The target is 3-isopropylmalate dehydratase from Sphingomonas, possibly a single domain of it: MTPWRPLSARAAVLASPDIDTDKILPARFMKGLERHGLGVHLFADVRTGDPAYALAADRAIIVAGRNFGSGSSREHAVWALTGHGIRCVIAPSFGSIFAGNAASNGLLLATVSDADLATLADHLAAVPDAPVAVDLHAQEIRTGNIMVGFAIDPAVREALIAGLDDIGRTLRHQDAIAAYEAAH

The starting binder is a nanobody (VHH): QVQLVESGGGSVQAGGSLRLSCAASGSFDHVLILGWFRQAPGKEREGVAALLRIDGETYYADSVKGRFTVSLDNAKNTVYLQMNSLKPEDTALYYCAAYALFREGGSGYKLYKYWGQGTQVTVSA

This is the structural model for those sequences.
Amino acid sequence: MTPWRPLSARAAVLASPDIDTDKILPARFMKGLERHGLGVHLFADVRTGDPAYALAADRAIIVAGRNFGSGSSREHAVWALTGHGIRCVIAPSFGSIFAGNAASNGLLLATVSDADLATLADHLAAVPDAPVAVDLHAQEIRTGNIMVGFAIDPAVREALIAGLDDIGRTLRHQDAIAAYEAAH
Amino acid sequence: QVQLVESGGGSVQAGGSLRLSCAASGSFDHVLILGWFRQAPGKEREGVAALLRIDGETYYADSVKGRFTVSLDNAKNTVYLQMNSLKPEDTALYYCAAYALFREGGSGYKLYKYWGQGTQVTVSA
Repeated sequence: MTPWRPLSARAAVLASPDIDTDKILPARFMKGLERHGLGVHLFADVRTGDPAYALAADRAIIVAGRNFGSGSSREHAVWALTGHGIRCVIAPSFGSIFAGNAASNGLLLATVSDADLATLADHLAAVPDAPVAVDLHAQEIRTGNIMVGFAIDPAVREALIAGLDDIGRTLRHQDAIAAYEAAH
Repeated sequence: QVQLVESGGGSVQAGGSLRLSCAASGSFDHVLILGWFRQAPGKEREGVAALLRIDGETYYADSVKGRFTVSLDNAKNTVYLQMNSLKPEDTALYYCAAYALFREGGSGYKLYKYWGQGTQVTVSA
């Protein structure tokens, strides 16, 4: 089995609650079915007034407040995030329609408690360039000496694990088999 | 919903190189895992290499590590398998595979596996 590797990247902290899909991608950019090129418009309206929303290209993880991705039924906000290079959002909760769209477009949504979010955000405020590791298999987030658990839609997690297990059985990779057995 | 077309197979002497291509179309943005498989005569189909799109990480069977490289050109929706230092035991029909995640009903998701037609690689001694 192919070994699971944690996503390891730097994070942007956007701890405000209720970051809706209009903030993520203004509606004027949602007119087509084009999914490529939307990343340059990520947070287009809010980033002119708040530099925290002008995410550097090496920030593949967002640490956000509750109800991230509220509002829209359209996939365009997810495409703006993934097109910018965002691979994971860590938050206490997500808009339900946004959550459904994220899974099938390869954007991981990791739900943590409010207390754990505050712990992560405080650490990243002190050490902004700290790598953050998101382990889908173990369902753990690690940065510095901090380790917190996270929740993800179990159907999404099982589908990803099943795909890697299908390939991994025939790759004859011993480390992947050991990691799978340890987590299950 | 995902179509895969392989090309680049052929005959080569041992020690040679080939580059396989897999052009993807349809719902490619839903593809989370890309893989290459092979089937030699009289053997079961086996995995050769995999690429996770979410982080770009690549994985290889022990028999091909250091010799084969999987890569993705997102602009062309094309997956490649660069095969170097080929050996007669690499002779097989090579398949591209894509694992795509789609919503099923209100709360479910299903991972679908799509195959290409296969392309023959023959390595002579």

The site centres on a helical stretch of the target that includes L160, G163, L164, D166 and I167. It extends to the N-terminal residues T2 to L7, to R35, R87 and L108, and to the segment from G100 to S104. All three of the nanobody's CDR loops reach it. Numbering runs sequentially along each chain and follows no antibody scheme. Every structure here is computed, and each mutation's effect is inferred from those predictions rather than measured.

## Trial 1: D29N, I54F, F102L

With D29N, I54F and F102L, the binder's predicted hold on the target is about unchanged. In CDR1, N29 trades the aspartate's salt bridge with target R35 for a backbone hydrogen bond. In CDR2, F54 keeps the contacts with target R87 and L108 and also reaches L7. CDR3 position 102 makes no lasting contact either way. Gains and losses may cancel, and the starting design remains the running best.

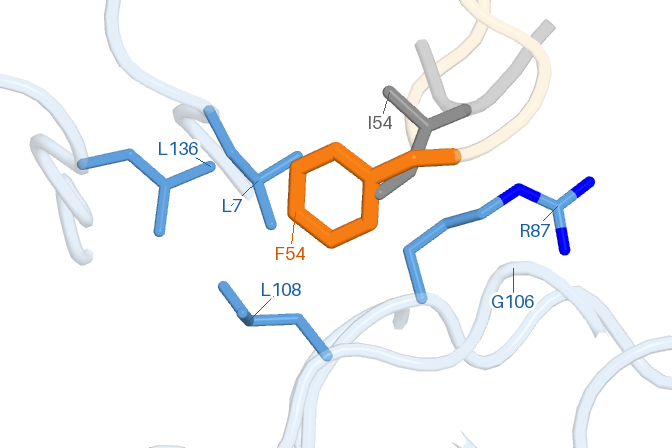
I54F near target L7, R87 and L108, with the old side chain in gray, the new one in orange and target residues in blue. The close-ups each come from a single predicted structure, whose polar contacts are dashed; the text follows the consensus of the predictions, so the two can differ.

## Trial 2: Y99P

The Y99P change seems to hurt predicted binding badly. Y99, in CDR3, lies against target G163, D166 and I167 and hydrogen-bonds to D166, whereas the variant cannot be placed reliably. Proline lacks both the aromatic surface and the hydroxyl, and it may also distort the base of the loop.

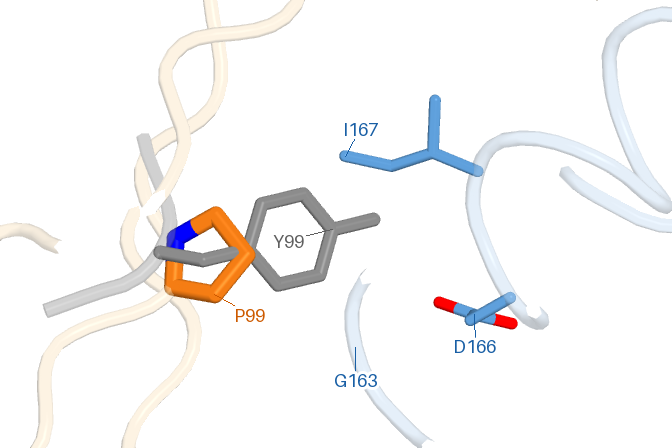
Y99P with target G163, D166 and I167.

## Trial 3: D55T

The D55T variant is predicted to bind the target better than the running best. In CDR2, threonine keeps the contact with target L7 but gives up a backbone hydrogen bond to R87. A small, uncharged side chain with a methyl group plausibly suits the neighbouring leucine better than a carboxylate does. T55 is carried forward.

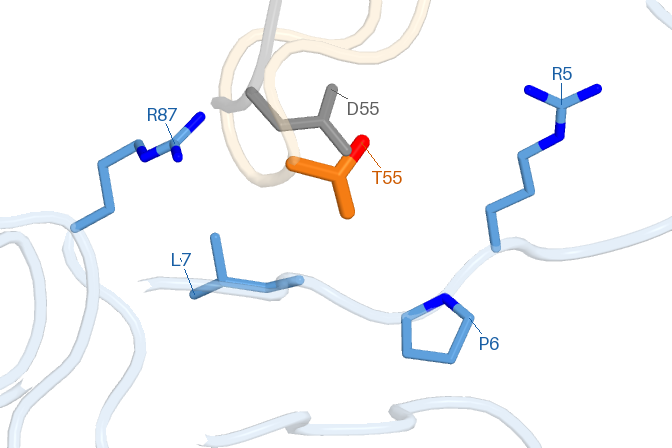
D55T beside target R5, P6, L7 and R87.

## Trial 4: D29N, S107G

For D29N with S107G, the predicted call is no real difference. N29 loses the salt bridge and only grazes target R35 and its surroundings. CDR3 position 107 has no persistent contact before or after, while binder Y59 gains one with target L164. As in trial 1, the salt bridge appears dispensable in this background. Neither mutation is kept.

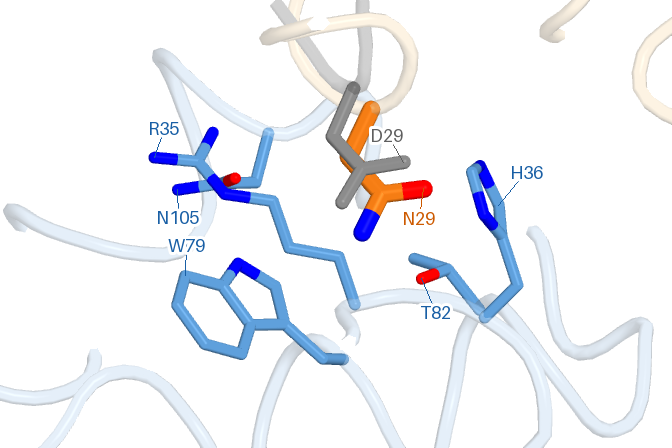
D29N with target R35, H36, W79 and N105.

## Trial 5: Y59Q, R103T

With Y59Q and R103T, the modelled hold tightens. In the running best, Y59 of CDR2 only brushes target P3, R5 and L171, whereas the slimmer glutamine settles against W4. In CDR3, T103 loses the arginine's contact with target G100.

Elsewhere, binder G47 gains a backbone hydrogen bond with target T170, binder L101 meets target S104, and binder D62 moves away from the like charge of target D175. A small shift of the whole binder may contribute, and the credit cannot be divided. Both mutations enter the running best.

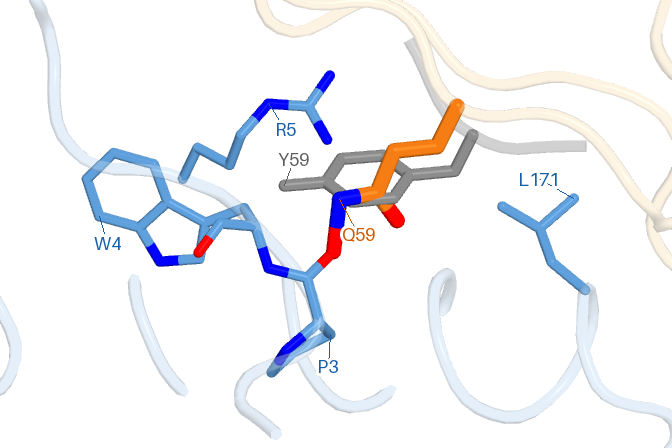
Y59Q with target P3, W4, R5 and L171.

## Trial 6: A50H, L52F

The A50H and L52F changes seem to do severe harm to predicted binding. In CDR2, A50 rests on target I167 and L52 sits against W4 and L164. The variant has no dependable placement. Two rings probably crowd this close-fitting hydrophobic patch, though either could be responsible alone.

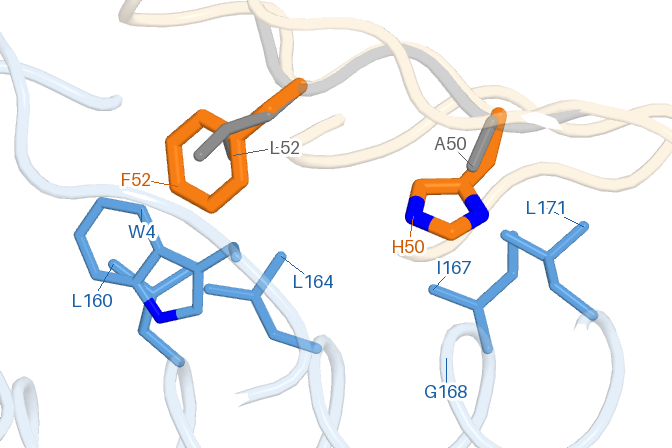
L52F and A50H laid onto the earlier design's pose, near target W4, L164 and I167.

## Trial 7: T55M

The T55M variant is predicted to be a far worse binder than the running best. T55 touches target L7, but with methionine the binder's position becomes uncertain. Hydrophobicity alone therefore does not explain threonine's advantage over aspartate. The position may need a short side chain, or threonine may favor the local loop shape.

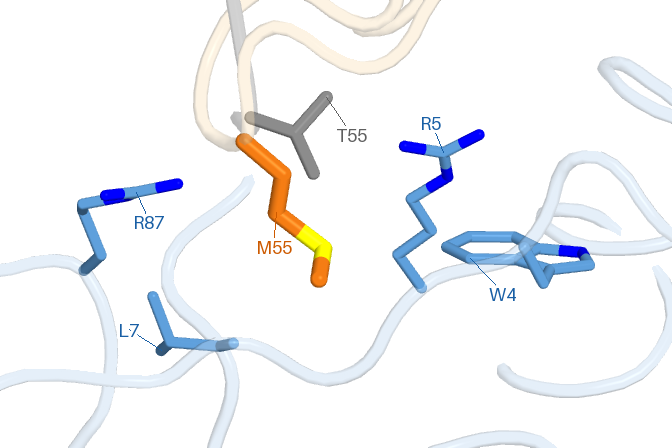
T55M with target W4, R5, L7 and R87.

## Trial 8: D29N, R53K

For D29N with R53K, the computed call is worse. The salt bridge to target R35 goes again, and K53 in CDR2 loses the arginine's faint contact with target R87. Binder I54 also parts from target L108, and binder L101 from target S104. Since D29N was tolerated in earlier combinations, R53K is the likelier cause, although the background has changed.

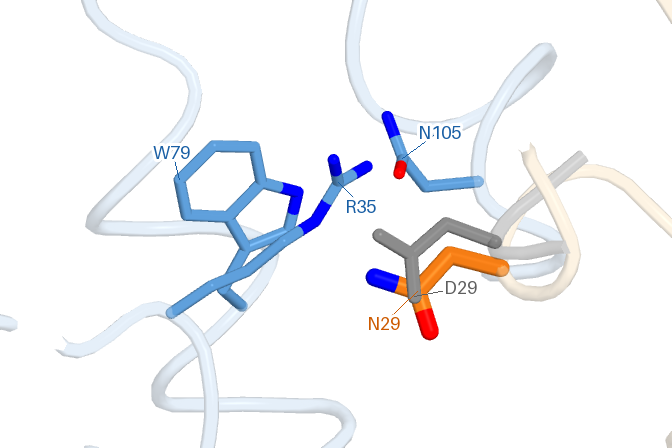
D29N near target R35, W79 and N105.

## Trial 9: L34P, I54M, Y109F

With L34P, I54M and Y109F, the predicted hold loosens. P34 in CDR1 loses a marginal contact with target I167. M54 keeps target L108 but lets go of R87, G106 and L160. F109 in CDR3 preserves the tyrosine's contacts with target A103, A155 and V156. The visible loss is mostly at position 54, but proline could also disturb the binder's fold.

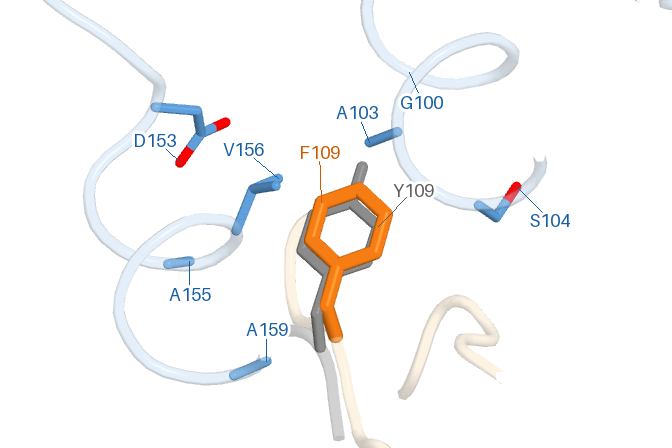
Y109F with target A103, A155 and V156.

## Trial 10: G35Y, Y109D

The G35Y and Y109D changes seem to weaken predicted binding sharply. Binder G35 just reaches target I167, and Y109 covers the nonpolar A103, A155 and V156. No credible complex emerges for the variant. A tyrosine may not fit in the glycine's place, and aspartate puts a charge where a ring met hydrophobic surface.

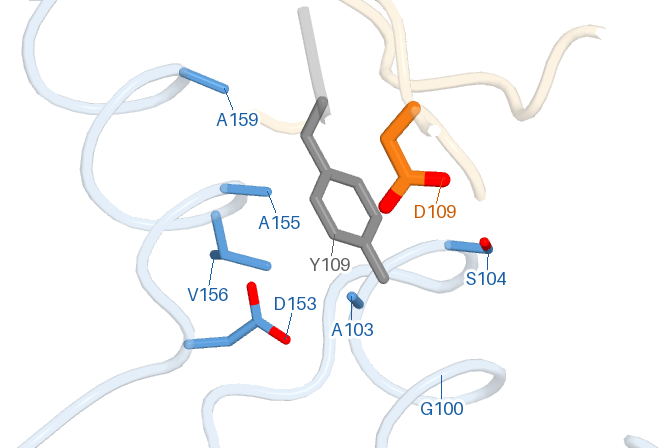
Y109D near target A103, D153, A155 and V156.

## Trial 11: Y99F, L101I, K110R

The variant with Y99F, L101I and K110R is expected to bind far worse than the running best. Before these CDR3 mutations, Y99 hydrogen-bonds to target D166, L101 touches S104 and K110 skims A159. Afterwards the pose is unresolved. Losing the tyrosine hydroxyl is a plausible cause, consistent with Y99P, but the other two mutations cannot be excluded.

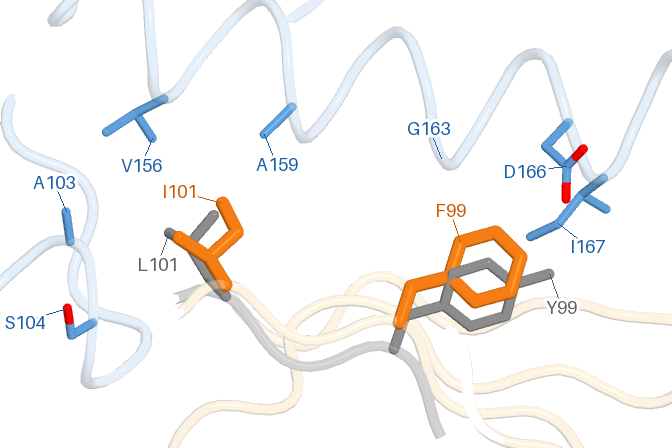
Y99F and L101I with target A103, S104, G163, D166 and I167.

## Trial 12: D29H, L52V

For D29H with L52V, the predicted call is much worse. D29 pairs with target R35 and L52 lies against W4 and L164, but the variant's contacts cannot be read reliably. Valine may be too short to bridge those two residues. Taken with trial 6, this suggests leucine is a close fit, although neither trial changes it alone.

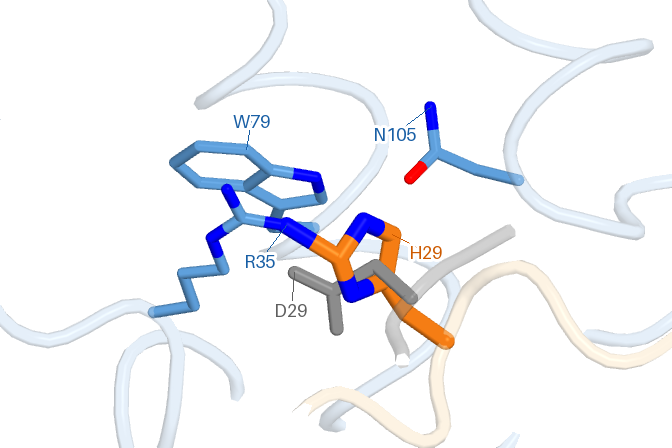
D29H with target R35, W79 and N105.

## Trial 13: I33L, Y109E

With I33L and Y109E, the modelled hold loosens greatly. I33 in CDR1 nestles against target G163, L164 and I167, and the variant finds no settled position. Leucine has the same volume but branches differently, which could matter so close to a helix. Glutamate again brings a charge to the nonpolar patch under binder position 109.

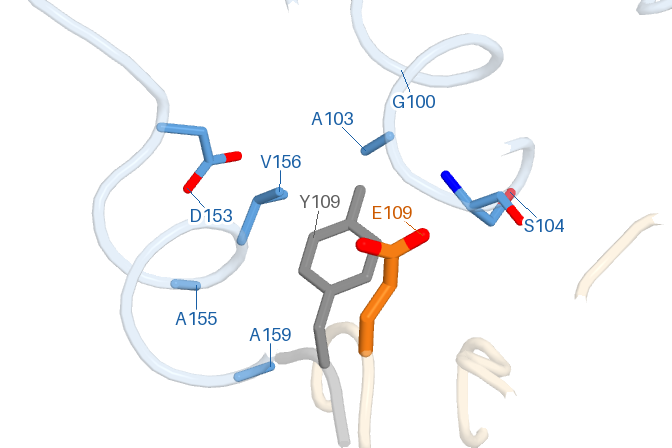
Y109E laid onto the earlier design's pose, near target A103, D153, A155 and V156.

## Trial 14: Q59L

The Q59L change seems to hurt predicted binding greatly. Q59 lies against target W4, and with leucine the placement is no longer trustworthy. That contact does not explain the loss, since leucine could also sit against tryptophan. Glutamine and the original tyrosine can both form hydrogen bonds, which may matter beside the target's N-terminal backbone.

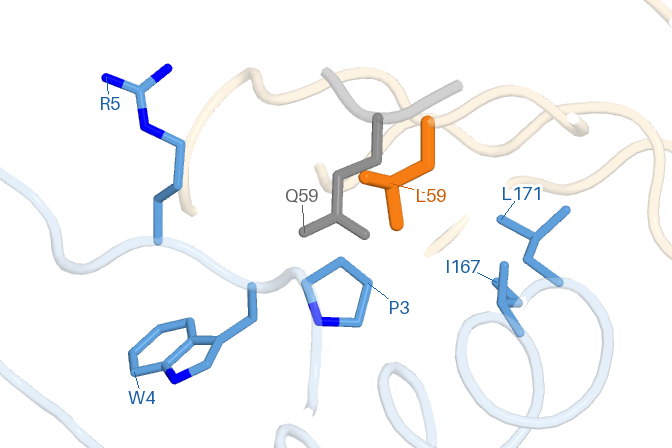
Q59L with target P3, W4, R5 and L171.

## Trial 15: L101W

The L101W variant is predicted to be a much poorer binder than the running best. Binder L101 touches target S104, while the tryptophan version has no well-defined pose. The large indole may crowd this edge of the site or reshape CDR3.

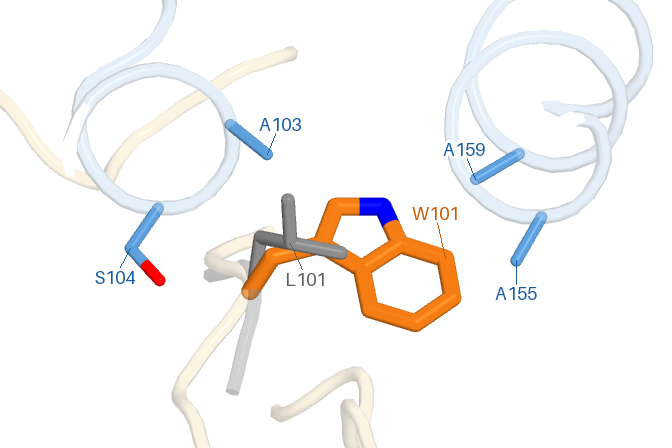
L101W near target A103, S104, A155 and A159.

## Trial 16: L32Y, I54F, T103R

For L32Y, I54F and T103R, the computed call is far better. In CDR1, L32 only skims target N105 and G106, whereas Y32 lies against A103, G106, L108 and L160 and hydrogen-bonds to the A103 backbone. F54 keeps target R87 and L108 and adds L7 and C88. It gives up the backbone hydrogen bond to R87, along with G106 and L160, which Y32 now covers. The restored R103 just grazes target G100, and binder Q59 gains target T2.

The two rings appear to fill adjoining hydrophobic space around target L108. Y32 is the leading explanation, since I54F brought no net gain in trial 1, but no variant isolates it. All three mutations are carried forward.

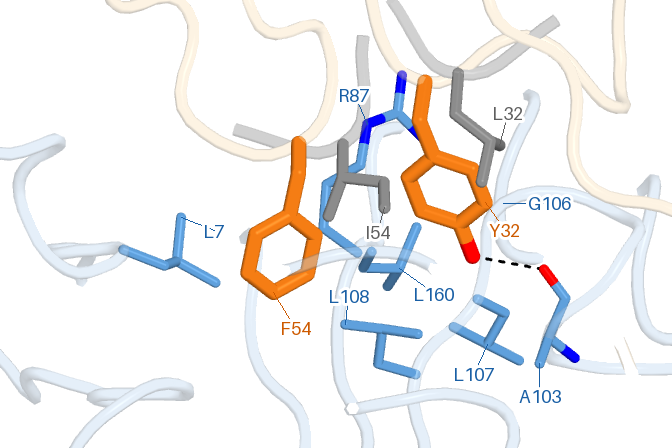
I54F and L32Y with target L7, R87, A103, G106, L108 and L160.

## Trial 17: I33V, Y109R

With I33V and Y109R, the predicted hold becomes far looser. Binder I33 contacts target G163, L164 and I167, and Y109 contacts A155 and V156. The variant yields no reliable arrangement. Valine may underfill the space against the helix. Charges of both signs at position 109 have now accompanied large losses, though always alongside another mutation.

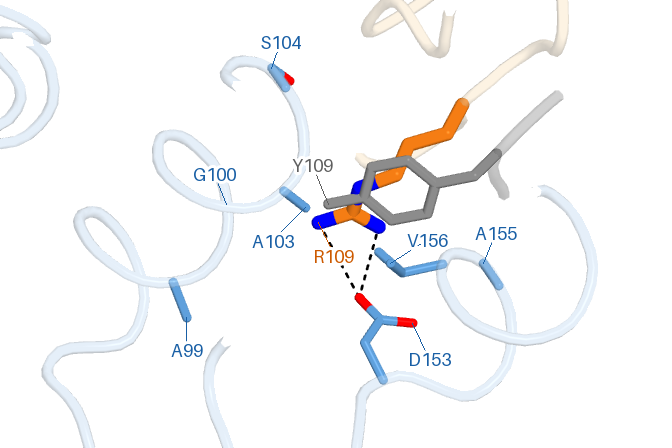
Y109R with target A103, D153, A155 and V156.

## Trial 18: R53L

The R53L change seems to cost a great deal of predicted binding. Both side chains make only glancing contact with target R87, but binder F54 loses target C88 and binder Q59 loses target T2. These small changes hardly explain so large a drop. Together with trial 8, the result suggests that R53 acts indirectly, perhaps by supporting the shape of CDR2.

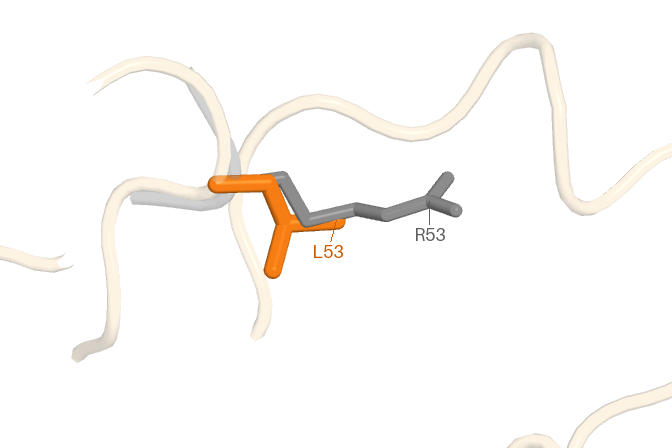
R53L, with no target residue close enough to be drawn.

## The resulting design

The best design overall comes from trial 16. It differs from the start by L32Y, I54F, D55T and Y59Q, with position 103 back to arginine. It is predicted to bind far better than the start, and its interface is modelled with confidence.

Its sequence is: QVQLVESGGGSVQAGGSLRLSCAASGSFDHVYILGWFRQAPGKEREGVAALLRFTGETQYADSVKGRFTVSLDNAKNTVYLQMNSLKPEDTALYYCAAYALFREGGSGYKLYKYWGQGTQVTVSA

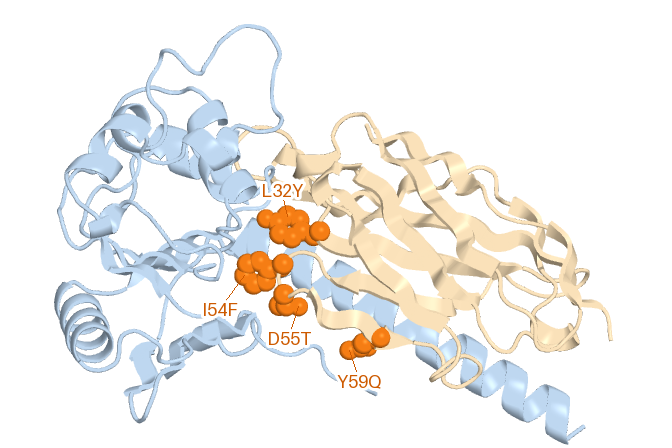
The whole final complex, with the target in pale blue, the binder in pale orange and the side chains that differ from the start as orange spheres.

## What this target wants

The predictions favor a closely fitted hydrophobic core, with binder I33, A50, L52 and Y99 against the target's G163, L164, I167 and nearby W4. Target D166 takes a hydrogen bond from Y99 and a salt bridge from binder K113. Next to this core, the best model places aromatic rings at binder positions 32 and 54 around target L108, with Y32 also bonding to the A103 backbone.

Along the target's N-terminus, the predictions favor a small, uncharged threonine at binder position 55 and a polar glutamine at 59, which in the final model hydrogen-bonds to the T2 backbone. They also favor keeping R53 despite its slight contact, and an aromatic residue at 109 over target A155 and V156. The salt bridge from binder D29 to target R35 appears less important.

The clearest things to avoid, each predicted to be very damaging alone, are proline at binder position 99, methionine at 55, leucine at 53 or 59, and tryptophan at 101. On weaker evidence from combined mutations, the predictions also disfavor charge at 109, added bulk at 35 or 50, and changes of size or branching at 33 and 52.